Our target is vacuolar protein-sorting-associated protein 36, or the part of it with this sequence: MGIANPVTRETHGSGASYHKELAKELGTFLQKIISGEGGMMALTDVYCRFNRARGMELVSPEDLINAANMFSAVNIPLRLRSFDSGVLVIQVLSHNDEEVIRTTRQMLDEKSSLTAEELAHLAKVSVMLARERLLVTEQAGKACRDDSVEGLRFYPNFLVERTD

We start from an 87-residue minibinder: SEELKEILKKFVDAVENGGSDDAFEKLIDELKDYVENNPEEFAEEIEELYKILKELAENIENEEKREMVLDMLIFLLYGYYKYKKSQ

Here is the predicted structure of the unmutated complex.
Amino acid sequence: MGIANPVTRETHGSGASYHKELAKELGTFLQKIISGEGGMMALTDVYCRFNRARGMELVSPEDLINAANMFSAVNIPLRLRSFDSGVLVIQVLSHNDEEVIRTTRQMLDEKSSLTAEELAHLAKVSVMLARERLLVTEQAGKACRDDSVEGLRFYPNFLVERTD
Amino acid sequence: SEELKEILKKFVDAVENGGSDDAFEKLIDELKDYVENNPEEFAEEIEELYKILKELAENIENEEKREMVLDMLIFLLYGYYKYKKSQ
């Protein structure tokens, strides 16, 4: 089922008014699905899925980014963020980095070690997002990597995790 | 461009004559190859290309074929955005 009355420049003009209304539409759409995506979705995935739901009234990537930057202005509990790799994601405000780290460490504890591909399967996220979650968890001292000829694997960090 | 015009003519013919799903997939592949091999010409032609493909999608009765054209439009807009960012 698509979006019945998509926001367009023809119905709402251009500029901040358009992007604010688009942000409301985007927010309503994402709140329905983002929890099933682990509280975080890559912007490219959001772009594709949102446009498929809109059909003939496609949104440019620039307009999507502008709308996502207005979530706080229209009281939508989502935010656009960038990982160090340059990957853009939209995530729920309540699912902060501490929650991402905690759940990722929990999965590492349960499986003893994970690659990005294995985490992607377990968490039902893209491999790209799984890699970013593992990197954030490592940066927090909760995971450590083994980068061998067999590939990159992450393990729970059992040492003093708050050491700089 | 003449190559782009030929690809678009094939799309129009496929819509008018009820082309198969395989024919549409081949045409999508041809357009993707054109865009990948001609990024500067694609960037100059994107507005006209978008307009033509959007009108074509509006006239397709078969929902699956319409969605394939819409997916192509989604792909083209993102490709153009990435091209612009690389400049």

The site combines helical target residues, including T44, Y47, R52, P61, E62 and I65, with a loop carrying G55, M56 and L58. The binder's third helix rests against target M56, while its fourth lies across both loop and helices, pairing its D71 with target R52 in a salt bridge. Every structure and every effect on binding we discuss comes from computation, not experiment.

We compare each mutant with the best design so far, the incumbent. The first is L77I, in helix 4, where the leucine touches target L58. When binding is evaluated, L77I is predicted to hurt it badly. The mutant cannot be placed reliably on the target. Isoleucine has the same atoms as leucine but branches at the beta carbon, next to the backbone, which may suit this helical position poorly.

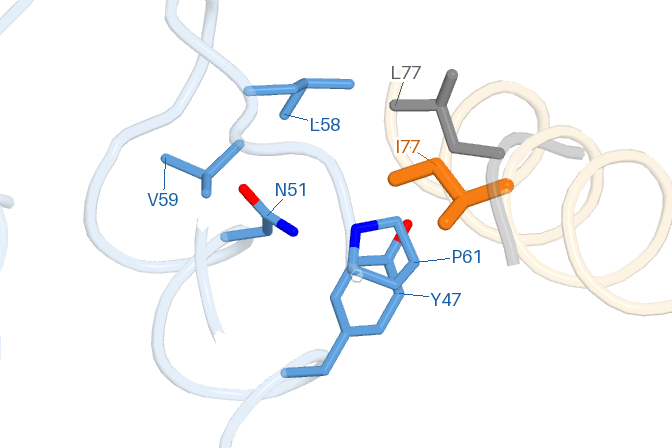
L77I is overlaid on the incumbent's pose near target Y47, L58 and P61, with the old side chain gray, the new one orange and target residues blue. Throughout, dashed lines are the polar contacts of just the one model drawn; the text goes by what most predictions agree on, which may be fewer bonds.

Next door is Y78W, replacing a tyrosine that lies against target T44, Y47 and P61. Introduced into this binder, Y78W is a predicted improvement for binding, and the mutant becomes the incumbent. Tryptophan meets the same residues, so its larger ring probably covers this largely nonpolar patch more fully.

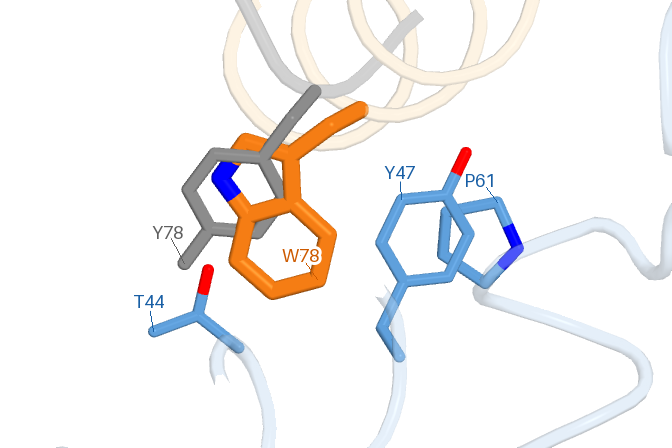
Y78W is shown with target T44, Y47 and P61.

Now take I74V/L77F. Both old residues touch target L58, and binder I74 also contacts Y47, C48, N51 and R52, with a backbone hydrogen bond to Y47. Against the incumbent, the pair is expected to lose heavily on binding. The binder adopts a different pose, with the valine touching only target C48 and the phenylalanine among L43, T44, Y47, P61, L64 and I65. Those new contacts apparently cannot replace the original fit, though we cannot blame either substitution alone.

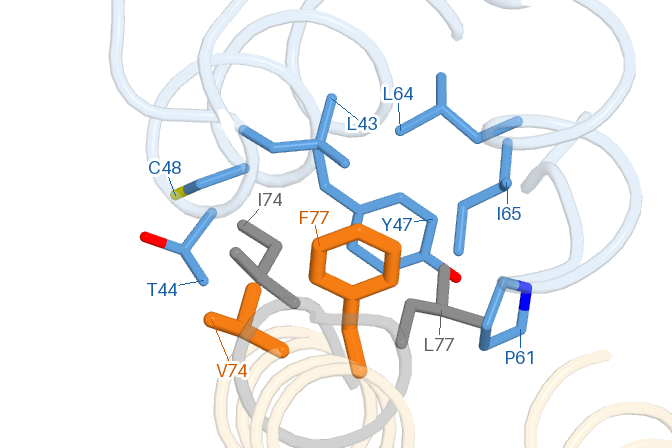
I74V/L77F is shown near target Y47, C48 and P61, with the old binder overlaid on the new pose.

In K54L/L77V, the helix 3 lysine being replaced touches target M56 and hydrogen bonds to its backbone, while the leucine meets target L58. Evaluated for binding, this mutant is predicted to do much worse. No dependable pose emerges. The lysine's hydrogen bond may be missed, or valine, beta-branched like isoleucine, may fit badly at 77.

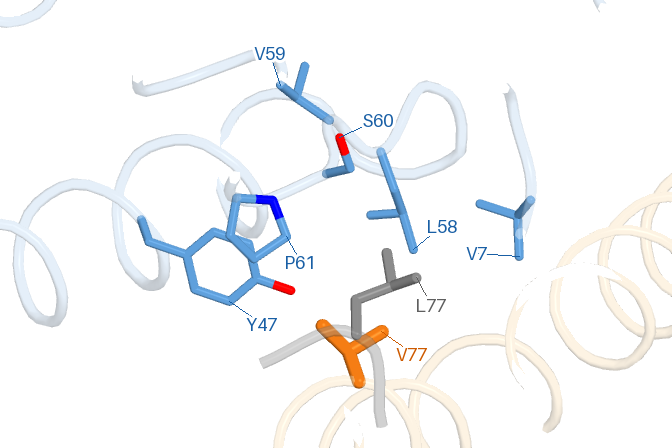
L77V is overlaid on the incumbent's pose near target Y47, L58 and P61.

L4I/K54M/E67Q replaces that same lysine beside target M56, along with residues in helices 1 and 4 that have no lasting target contact. In this binder, the combination is a computed improvement for binding, and we carry all three forward. Binder M54 stays against target M56 without the hydrogen bond, and Q67 grazes target R52. So that bond is dispensable here. A flexible nonpolar chain may suit the target's methionine, but the credit belongs to the set.

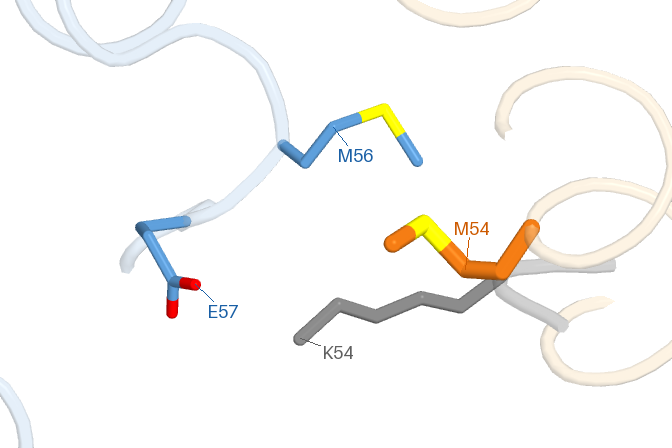
K54M is shown beside target M56 and E57.

L70I/L77I changes two helix 4 leucines, the first touching target G55 and M56, the second L58. Against the incumbent, it is predicted to lose on binding. Binder I70 keeps only target M56, and I77 trades target L58 for P61. Branching near the backbone may again be loosening the fit along the loop.

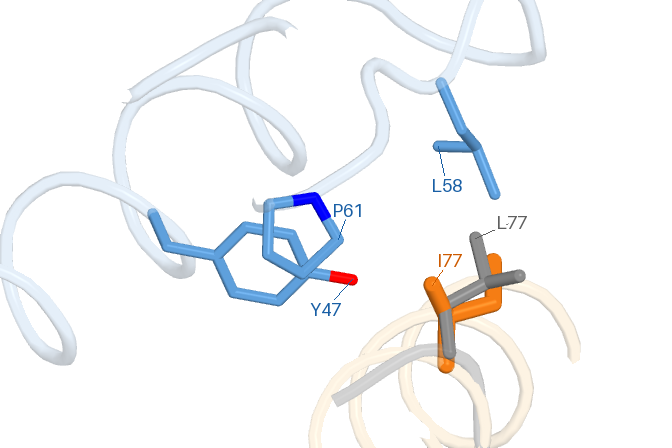
L77I is shown with target Y47, L58 and P61.

E58R/L77M replaces a helix 3 glutamate that leans on target M56 and the leucine that meets target L58. When binding is modelled, the pair helps, giving us a new incumbent. The arginine only brushes target M56, while the methionine keeps the contact with L58. An unbranched chain may settle more easily against the loop, although the charge reversal at binder position 58 could also contribute.

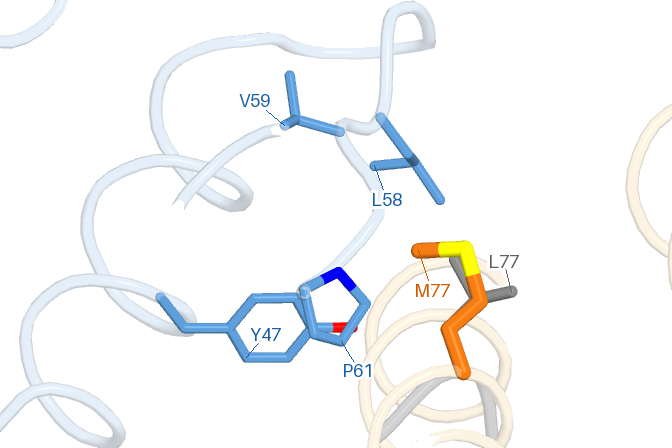
L77M is shown with target Y47, L58, V59 and P61.

Consider I74F/W78F. The isoleucine currently contacts target Y47, C48, N51 and L58, and the tryptophan covers L43, T44, Y47 and P61. Introduced together, these substitutions are a large predicted setback for binding. We get no trustworthy placement. Plausibly phenylalanine is too bulky at 74, covers too little at 78, or both.

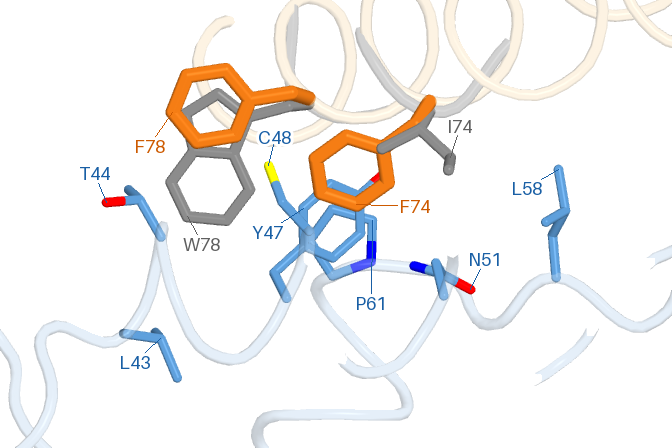
I74F/W78F is overlaid on the incumbent's pose near target T44, Y47, C48, L58 and P61.

Next comes M54I/A57F/K84R. In helix 3, M54 touches target M56 and L58, and A57 touches M56; in helix 4, K84 forms a salt bridge with target E62. Against the incumbent, this mutant is expected to lose on binding by a wide margin. Its pose is uncertain. Arginine preserves the positive charge, so we might suspect the altered shapes beside the loop, but this mutant cannot separate the effects.

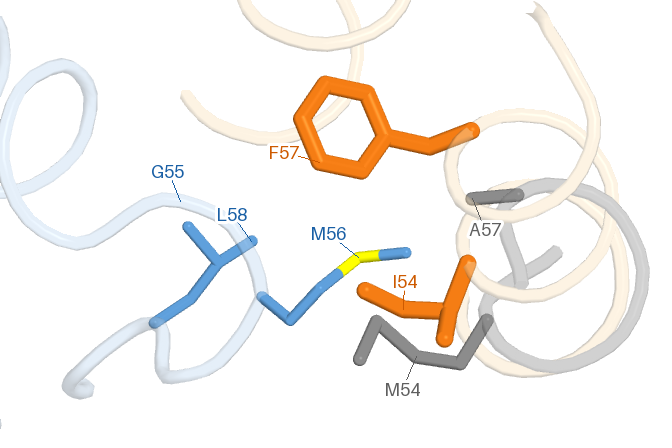
M54I/A57F is shown near target G55, M56 and L58.

G79K adds a long, charged side chain in helix 4, where glycine makes no regular contact with the target. When evaluated, it neither helps nor hurts predicted binding appreciably, so the incumbent stays. The lysine finds no steady partner either. Elsewhere, binder R58 settles against target M56 and W78 lets go of target L43, with little apparent net effect.

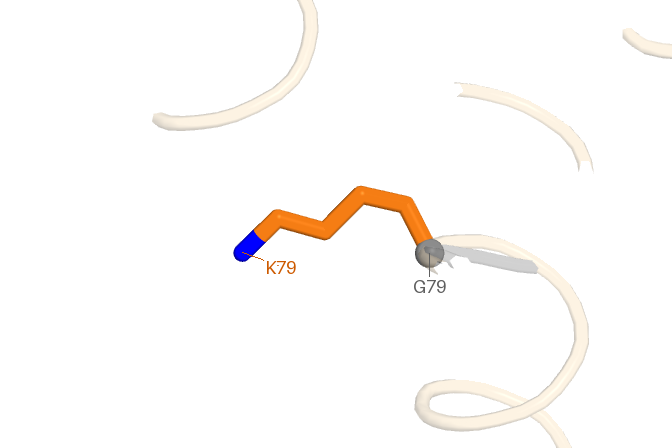
G79K is shown, with no target residue close enough to draw.

Now we take A57F alone, replacing the small alanine against target M56. In this binder, it is a severe setback for computed binding. The ring meets target G55 instead, and the changes spread. Binder L70 moves from target M56 to R52, I74 loses target L58, M77 picks up target S60, and K84 loses its salt bridge to target E62. The likely explanation is that a large ring here wedges the binder out of its close fit.

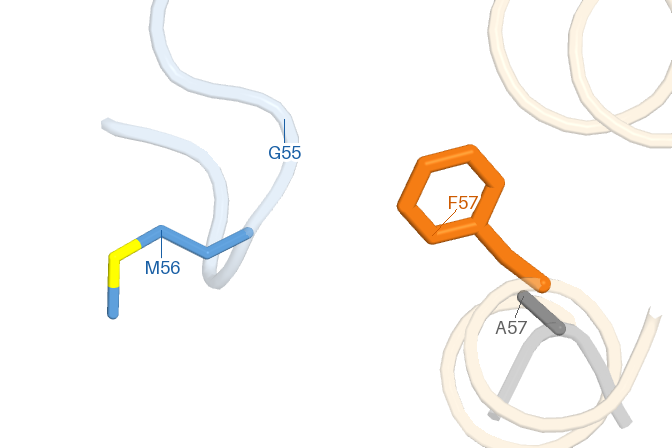
A57F is shown beside target G55 and M56.

R58N/R66E/Y81K replaces an arginine that skims target M56, a helix 4 arginine that rests against it, and a tyrosine spanning target P61, E62 and I65. Against the incumbent, the trio is predicted to lose badly on binding. With no reliable pose, we can only infer why. Lysine may be a poor substitute for a ring over proline and isoleucine, and losing the arginines may matter too.

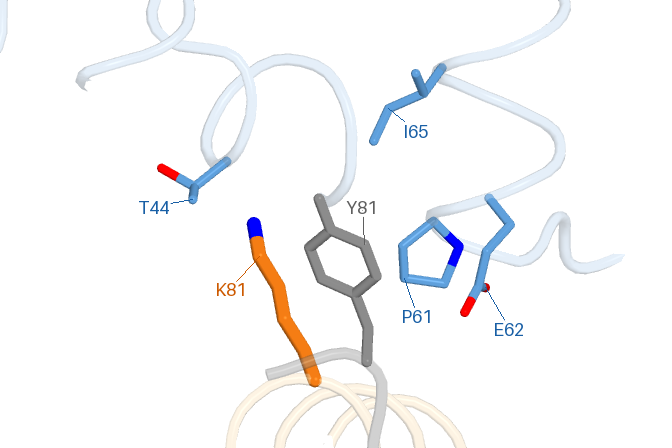
Y81K is overlaid on the incumbent's pose near target T44, P61, E62 and I65.

K26E/N59K changes charges in helices 2 and 3, at positions without persistent target contact. Modelled binding comes out about the same, and we keep the incumbent. Neither new residue engages the target, which probably explains the tie. Once again, binder R58 moves onto target M56 and W78 loses target L43.

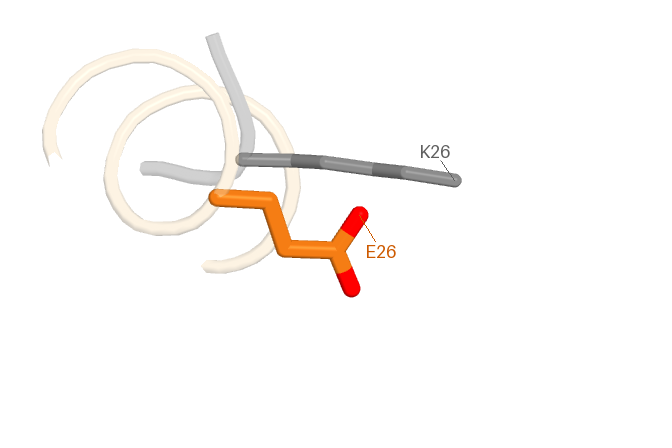
K26E is shown, with no target residue near enough to appear.

I46F enlarges a helix 3 residue that has no steady partner on the target. Introduced here, it is a roughly neutral change for predicted binding, and it is not kept. The ring also stays out of the interface, while binder M77 gains target Y47 and W78 gives up target L43. The binder seems able to absorb extra bulk at this position.

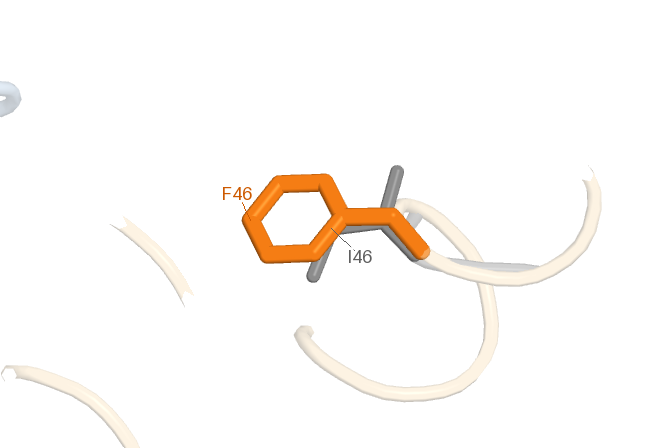
I46F is shown, with no target residue in range.

Y50I, a turn along helix 3, replaces a tyrosine in glancing contact with target L58. Against the incumbent, it is expected to lose on binding. The isoleucine makes no sustained target contact, and binder M77 gains target S60. These small changes do not readily explain the loss; perhaps the tyrosine helps support neighboring interface side chains.

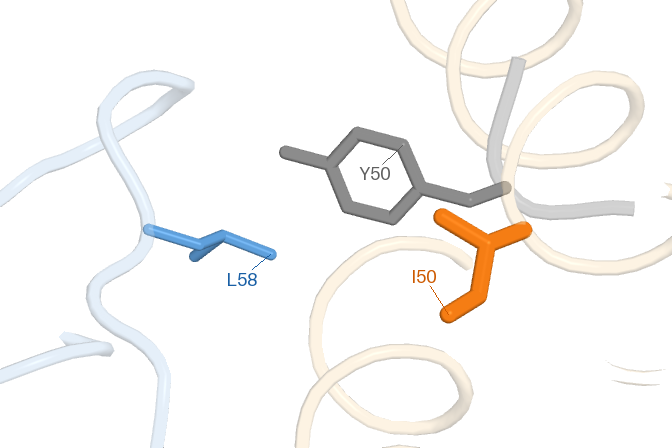
Y50I is shown with target L58.

The best design overall therefore carries L4I/K54M/E58R/E67Q/L77M/Y78W. Its interface is modelled with confidence, and it is predicted to bind far better than the start. Here is its sequence: SEEIKEILKKFVDAVENGGSDDAFEKLIDELKDYVENNPEEFAEEIEELYKILMELARNIENEEKRQMVLDMLIFLMWGYYKYKKSQ

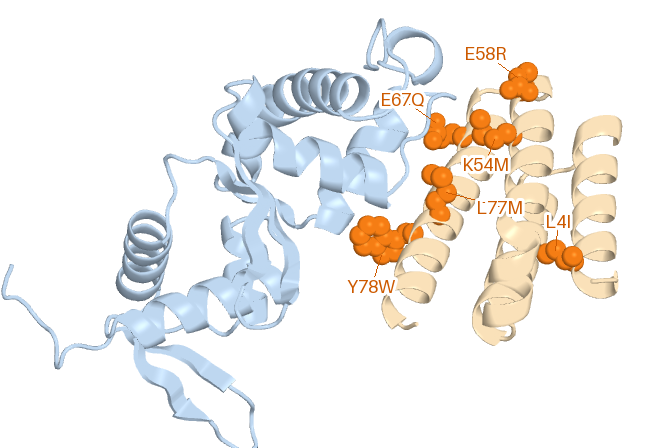
The whole final complex is shown with the target pale blue, the binder pale orange and the side chains that differ from the start as orange spheres.

So what does this target want from a binder? Around its loop residues M56 and L58, the predictions favor closely fitted, mostly nonpolar side chains: a small alanine at binder position 57, leucines at 70 and 73, and flexible methionines at 54 and 77, with R66 alongside. Remember that both methionines arrived with other substitutions.

Over the target's helices, they favor binder I74 against target Y47, C48 and N51, and binder Y81 across target P61, E62 and I65. Between them belongs a large aromatic at 78, covering target T44, Y47 and P61; tryptophan there is the one gain we can assign to a single substitution. Salt bridges from binder D71 to target R52 and from binder K84 to target E62 flank this core, though neither is tested alone.

The predictions argue against a bulky ring at binder position 57, beta-branching at 77, and trading the tyrosine at 50 for isoleucine. Less directly, from combined substitutions, they discourage resizing 74, shrinking 78 or putting lysine at 81. The changes at 26, 46, 59 and 79 make little difference, so the predictions favor spending our effort on the shapes of the side chains that meet the target.